Reviewing a minibinder interface with protocatechuate 3,4-dioxygenase

The site on bacterial protocatechuate 3,4-dioxygenase posed a problem of mixed chemistry. Loops rich in amides and arginines lay near tyrosines, histidines, a glutamate and a hydrophobic patch, so a binder had to cover greasy surface without stranding polar groups. All structures and binding outcomes described here were computed, and none came from an assay.

The target sequence was: MRRLQFPLLLLLAALAWAQPDDQAASRPSWQAVLAPPDEPGEPLRVSGTVFSEDGKTPVAGATVYVYHTDRHGNYSRDQRNSNQDPRLQGTMSTDSNGRYEYRTIKPGPYPGSRVPAHIHYVVTAPGHQRRVFEIVFAGDPFVTPNIEAQARRPGSIYSLQHLQKDAHNLWTCVQDVTLQKE

The 92-residue starting minibinder was: MSKEGQLIFELIDFGNLSRDKIPKEAADFYQFGQKLNQLRKSGDEKKRRKILESAVKFSGNILNSPKYEDISDMEKARLQNIAKIAKKLLKQ

The binder engaged mainly through its first helix, carrying Phe9, Asp13 and Leu17, and its fifth, carrying Asp73, Met74 and Arg78. Each design was built from and compared with the best so far, called the parent. Mutations always refer to the binder.

Design 1, F9S/R78A/N81K, was predicted to impair binding severely. In the parent, Phe9 lay against the target's Tyr75, Asn83 and Pro86, while Arg78 formed a salt bridge with target Glu134 and a hydrogen bond to His118. Binder Asn81 rested on target Ser113. The variant could not be placed reliably, plausibly because both helices had lost a large interface side chain.

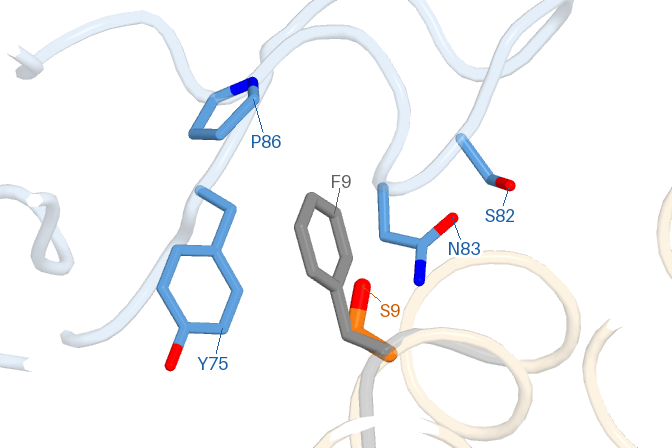
F9S is overlaid on the parent's pose near target Tyr75, Asn83 and Pro86, with the old side chain gray, the new one orange and target residues blue. Only one of the repeated predictions is pictured each time, with dashes for its possible hydrogen bonds; only those that persist from model to model count as bonds in the text.

Design 2 carried F9M/S72T/R78I and was also predicted to impair binding greatly, with no dependable pose. Methionine kept position 9 hydrophobic, but isoleucine could not reproduce the polar bonds of Arg78. Threonine added a methyl group where Ser72 had hydrogen-bonded to target Tyr158. Any of these could have contributed.

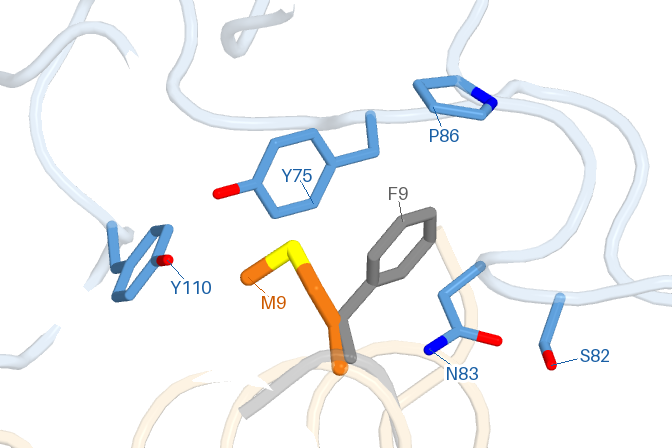
F9M is overlaid on the parent's pose beside target Tyr75, Asn83, Pro86 and Tyr110.

For design 3, D13M/N16L/D73V, the prediction was sharply impaired binding. Asp13 had hydrogen-bonded to target Tyr67 and His120, and Asp73 to target Thr144, whereas Asn16 only grazed the surface. No credible complex emerged, perhaps because hydrophobic replacements left those polar groups without partners.

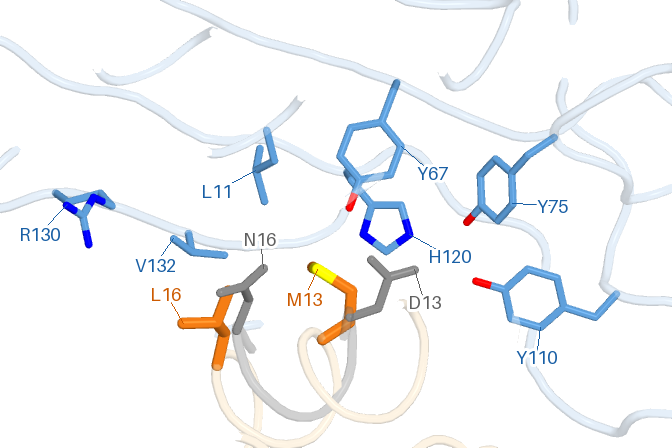
D13M and N16L are shown with target Tyr67, His120, Arg130 and Val132.

Design 4, G5D alone, was predicted to impair binding heavily. Gly5 had made no steady contact with the target, and the variant's placement was uncertain. Aspartate added bulk and charge where there had been no side chain, but the contacts did not explain the loss.

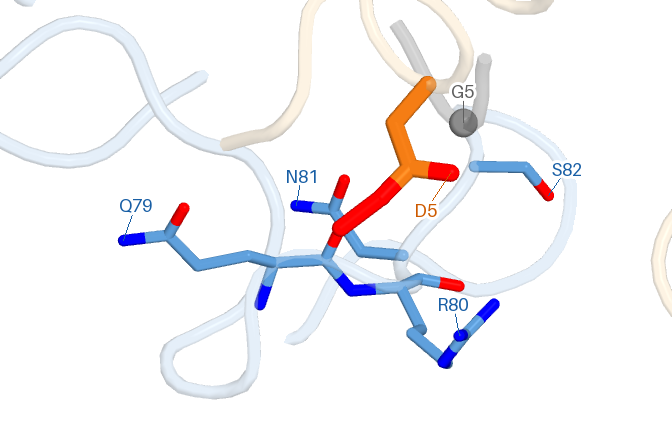
G5D is shown beside the target loop from Gln79 to Ser82.

In design 5, M1I/R19D/R78Q was predicted to impair binding substantially, and the pose was unresolved. Met1 had touched target Asn74, Tyr75 and Gln79. Reversing the charge of Arg19 should have relieved repulsion from target Arg130, but any benefit may have been outweighed by the branched isoleucine at position 1 or by losing the salt bridge at 78.

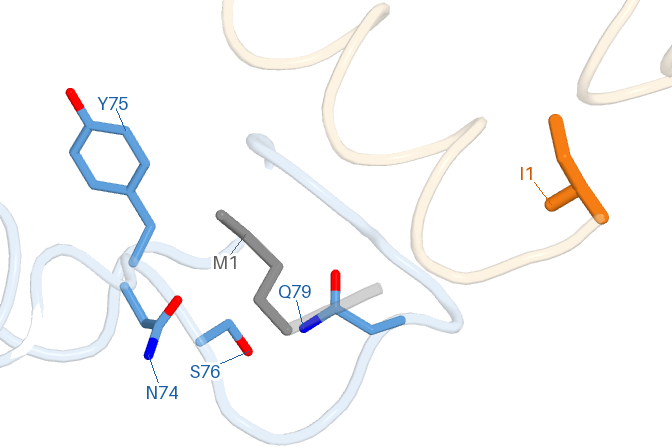
M1I is overlaid on the parent's pose near target Asn74, Tyr75 and Gln79.

Design 6, F9N/F32Y/R78Y, was predicted to improve binding and became the parent. Asn9 kept contact with target Tyr75 and hydrogen-bonded to the backbone of target Asn81 and Asn83, which a phenyl ring cannot do. Tyr78 still leaned on target Val115 and replaced the salt bridge to Glu134 with a hydrogen bond, giving up the bond to His118. Position 32 had no steady target contact before or after.

The pose also shifted. Binder Gln6 gained a hydrogen bond to the backbone of target Pro111, Ile12 met target Gln84, and Asp13 lost its bonds to target Tyr67 and His120 while gaining one to Asn83. Better pairing with the polar loop was a plausible cause of the gain, although no mutation was isolated.

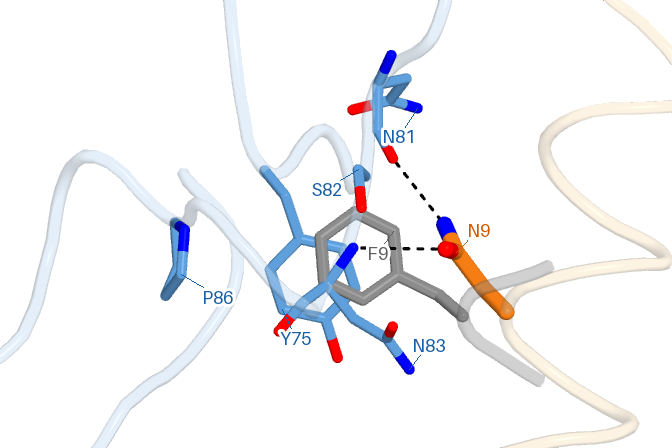
F9N is shown with target Tyr75, Asn81, Ser82, Asn83 and Pro86.

Design 7 introduced N16H/L17I/R40K, which was predicted to impair binding markedly. Leu17 had fitted against target Phe133, Glu134 and Ile157, Arg40 had lain along target Arg80, and Asn16 had skimmed target Val132. The substitutions were fairly conservative, yet no reliable pose remained. Isoleucine branches closer to the backbone than leucine and may have fitted poorly.

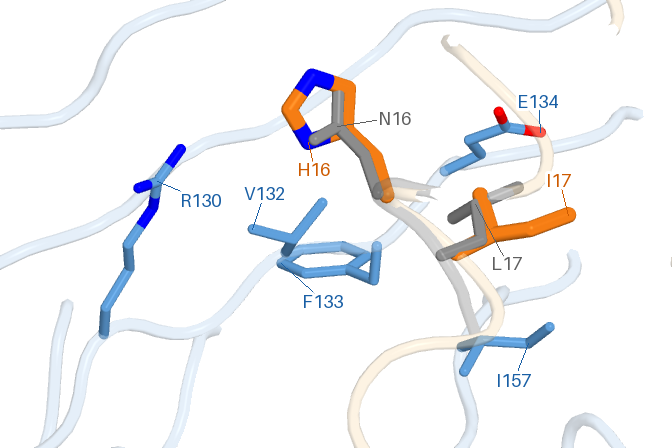
L17I and N16H are overlaid on the parent's pose near target Val132, Phe133, Glu134 and Ile157.

With N16D/M74K/N81D, design 8 was predicted to impair binding severely. Met74 had nestled among target Pro116, His118, Glu134, Val136, Ile147 and Tyr158. Burying a lysine charge in this largely nonpolar pocket would be costly even with a glutamate nearby. That may explain the lack of a defined complex, though the added aspartates could share the blame.

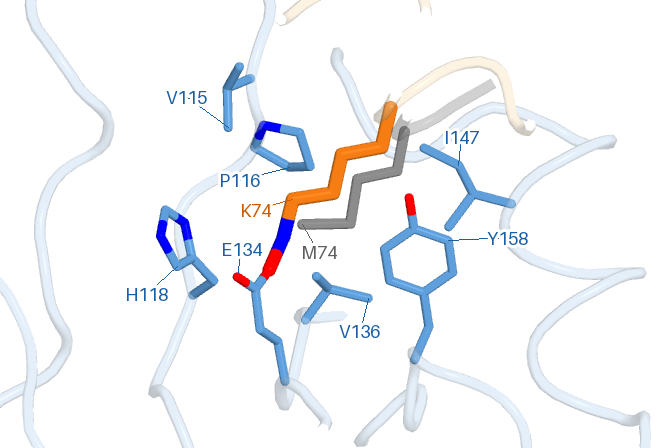
M74K is shown among target Pro116, His118, Glu134, Val136, Ile147 and Tyr158.

Design 9, G5M/L17R/Q34L, brought a large predicted impairment of binding and no trustworthy pose. Arginine put a long, charged chain where Leu17 had met target Phe133 and Ile157. Leucine at 34 could not keep the glutamine's hydrogen bond to target Gln84, and methionine added bulk where Gly5 had just brushed target Arg80.

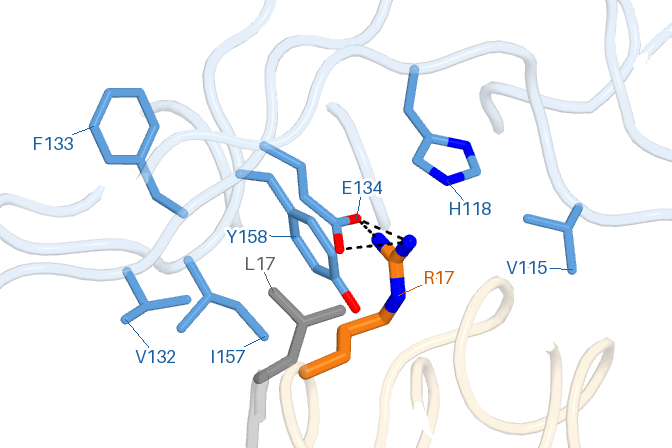
L17R is shown with target Val132, Phe133, Glu134 and Ile157.

Design 10 combined R40L/Y78I/N81V and was predicted to impair binding greatly. Hydrophobic side chains replaced Arg40 beside target Arg80, Tyr78 beside target Val115, and binder Asn81 beside target Ser113. The binder's position became uncertain. As in design 2, isoleucine at 78 could not bond to target Glu134, a possible common cause.

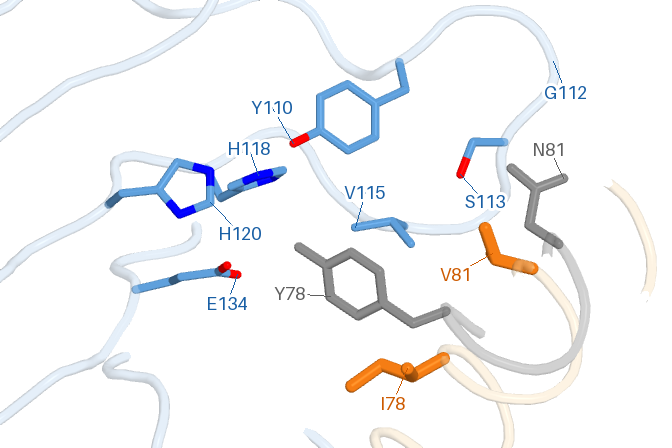
Y78I and N81V are overlaid on the parent's pose near target Ser113, Val115 and Glu134.

The mutations of design 11, I12S/D13Y/A77H, were predicted to impair binding strongly. Asp13 had hydrogen-bonded to target Asn83 and Tyr110. Tyrosine removed its unfavorable charge near target Glu134, but may have been too large for the space. Serine shortened the side chain that had reached target Gln84, and histidine enlarged Ala77 next to target Val115. No convincing pose was found.

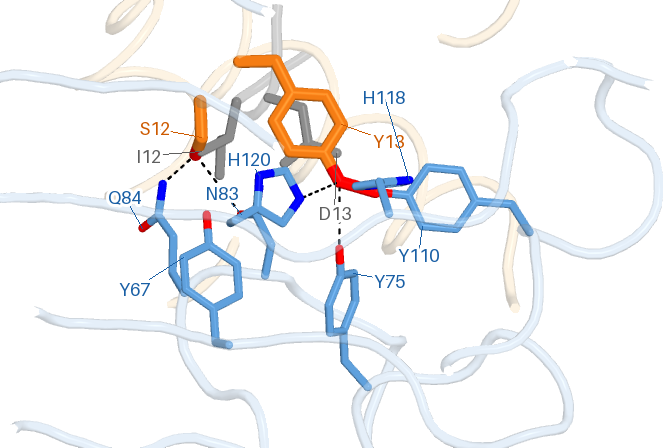
D13Y and I12S are shown with target Asn83, Gln84, Tyr110 and His120.

Design 12, Q6R/E75M/N81Q, was predicted to impair binding considerably. Gln6 had bonded to the backbone of target Pro111, Glu75 had touched target Ile157, and binder Asn81 had touched target Ser113. The longer arginine may have missed the backbone bond, but with no settled pose the cause remained open.

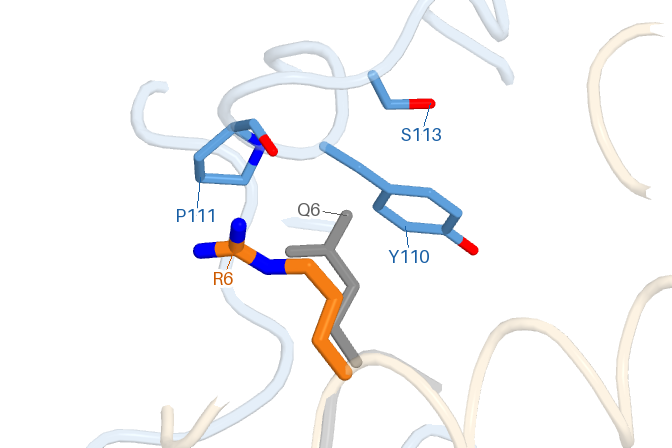
Q6R is overlaid on the parent's pose beside target Tyr110, Pro111 and Ser113.

Design 13 made the single mutation K84R, and binding was predicted to be badly impaired. Lys84 had only glanced off target Gly112, and arginine preserved its charge. So slight a contact did not explain why the complex could no longer be modelled with confidence.

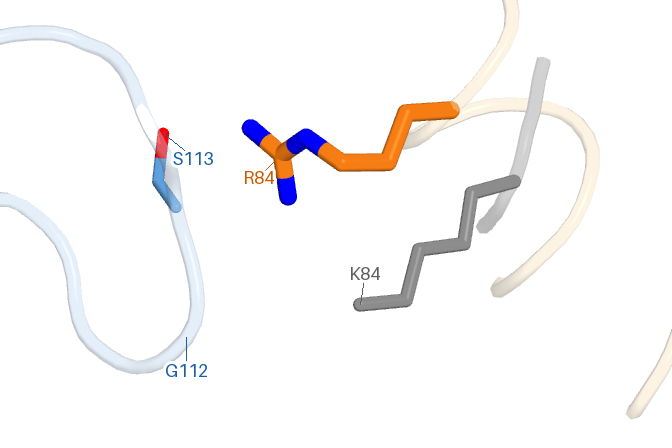
K84R is overlaid on the parent's pose near target Gly112 and Ser113.

In design 14, M1L/N9R/I71L was predicted to impair binding severely, leaving the pose in doubt. Met1 had touched target Asn81, and Ile71 had lain at the fringe of target Gln150. The more drastic change was at Asn9, whose short amide had bonded to the target's loop backbone at a distance that arginine would probably overshoot.

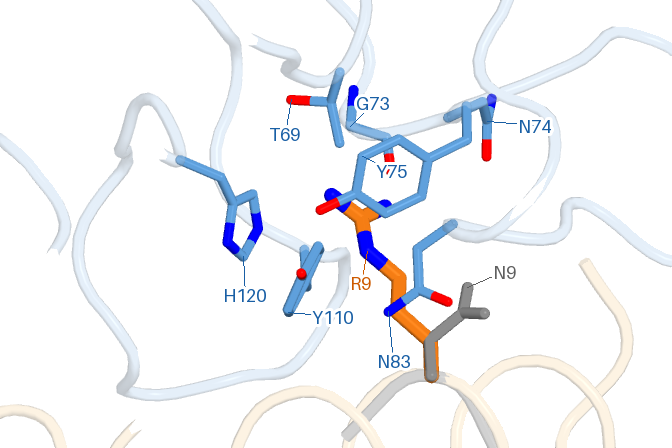
N9R is overlaid on the parent's pose near target Tyr75, Asn83 and Tyr110.

Design 15, S2G/D13K/N81K, gave a steep predicted impairment of binding. Lysine at 13 might have complemented target Glu134, but it could not accept hydrogen bonds as aspartate could from target Asn83 and Tyr110. Ser2 had scarcely reached target Gln79, and binder Asn81 again gave way to a longer, charged chain beside target Ser113. No reliable arrangement resulted.

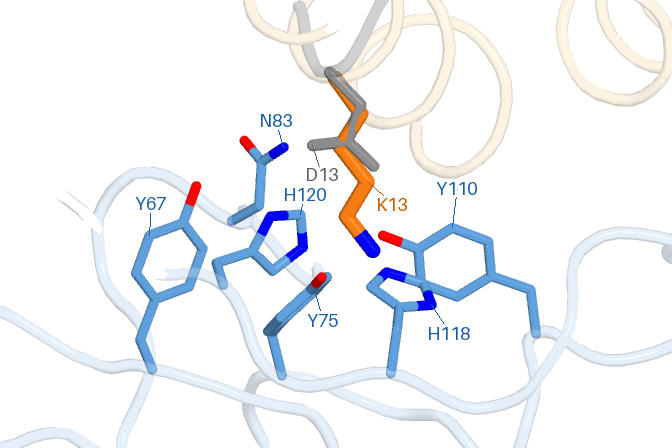
D13K is overlaid on the parent's pose among target Asn83, Tyr110, His118 and His120.

For design 16, N9L/D73Q/N81Y was predicted to impair binding sharply. Leucine resembled Asn9 in size but lacked the amide for bonding to the target backbone. Glutamine lengthened and neutralized Asp73, which had bonded to target Thr144, and tyrosine added a ring beside target Ser113. The pose was indeterminate, consistent with disrupted polar pairing on both helices.

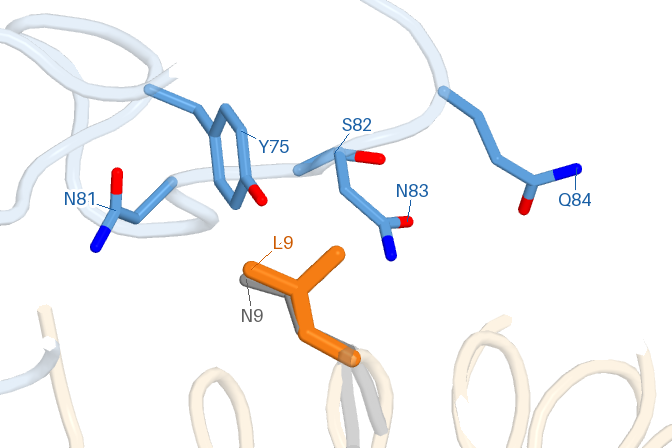
N9L is overlaid on the parent's pose near target Tyr75, Asn81, Ser82 and Asn83.

Design 17, G5D/E10L/Y68A, was predicted to improve binding, and its mutations were carried forward. Where Gly5 had only brushed target Arg80, Asp5 lay against target Asn81 and hydrogen-bonded to its backbone. Leu10 kept the contact that Glu10 had made with target Tyr110, offering the ring a nonpolar partner, and binder Met1 and Gln6 now touched that ring too. Position 68 remained without steady target contact, while binder Ser72 lost its packing with target Tyr158.

G5D alone had been predicted to impair binding in design 4. Its different fate here may have reflected the pose shift in design 6 or the accompanying mutations.

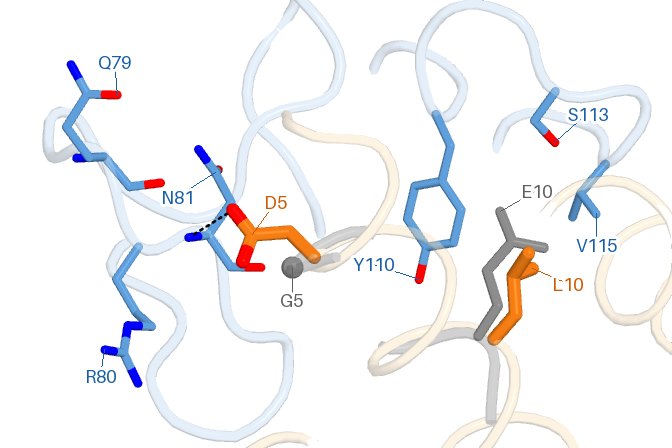
E10L and G5D are shown with target Arg80, Asn81 and Tyr110.

Design 18 added N37T, was predicted to improve binding, and became the parent. Asn37 had no steady target contact, and Thr37 only just reached target Gln84. Elsewhere, Asp13 regained its hydrogen bond to target His120, Met74 gained contact with target Val136, and binder Lys41 no longer sat close to the like charge of target Arg80. The benefit therefore appeared indirect, perhaps from a small reseating of the binder.

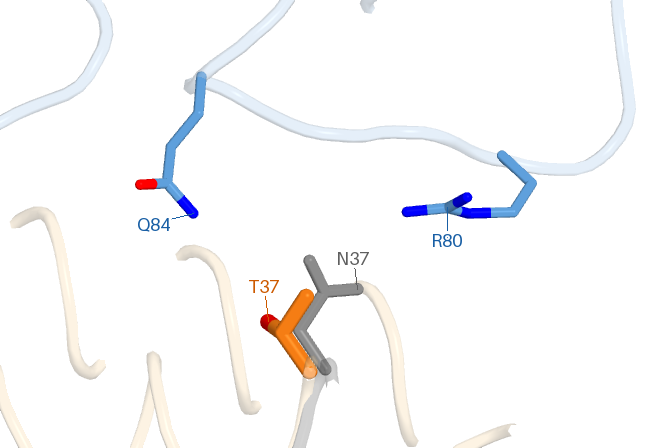
N37T is shown near target Arg80 and Gln84.

Design 18 was the best overall, carrying G5D/F9N/E10L/F32Y/N37T/Y68A/R78Y. Its interface was modelled with confidence, and it was predicted to bind far better than the start.

Its sequence was: MSKEDQLINLLIDFGNLSRDKIPKEAADFYQYGQKLTQLRKSGDEKKRRKILESAVKFSGNILNSPKAEDISDMEKAYLQNIAKIAKKLLKQ

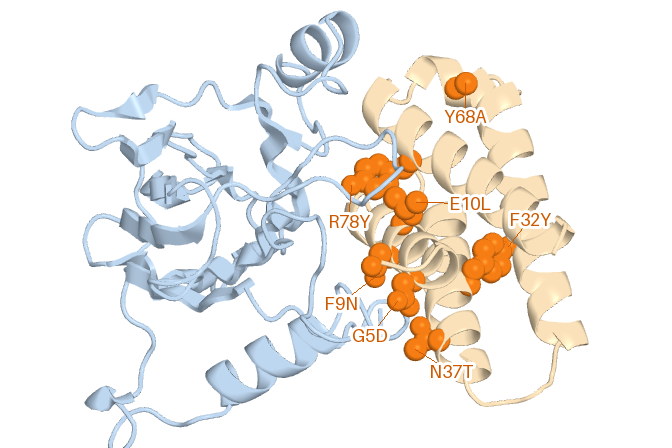
The whole final complex is shown with the target pale blue, the binder pale orange and the side chains that differ from the start as orange spheres.

On the binder's first helix, the predictions favored short polar side chains aimed at the target's loops. Asp5 and Asn9 bonded to the backbone around target Asn81 and Asn83, Gln6 to the backbone of target Pro111, and Asp13 to target Asn83, Tyr110 and His120. Nonpolar support came from Leu10 on target Tyr110 and Leu17 against target Val132, Phe133 and Ile157. On the second helix, the favored design had Gln34 bonded to target Gln84, with threonine nearby at 37.

On the fifth helix, they favored a flexible hydrophobe, Met74, in the pocket of target Pro116, Val136, Ile147 and Tyr158. Around it, Asp73 bonded to target Asn146 and Gln150, binder Asn81 bonded to the backbone of target Arg114, and a long hydrogen-bond donor at 78, tyrosine in the best design, covered target Val115 and reached Glu134.

The predictions disfavored designs that put positive charge at binder positions 9, 13, 17 or 74, replaced Asp13, Asp73 or Asn81, or shortened the side chain at 78. Most of those mutations came in groups, so these cautions apply less firmly to each position alone. K84R was disfavored by itself, a warning that even a conservative change at the rim could be costly for predicted binding.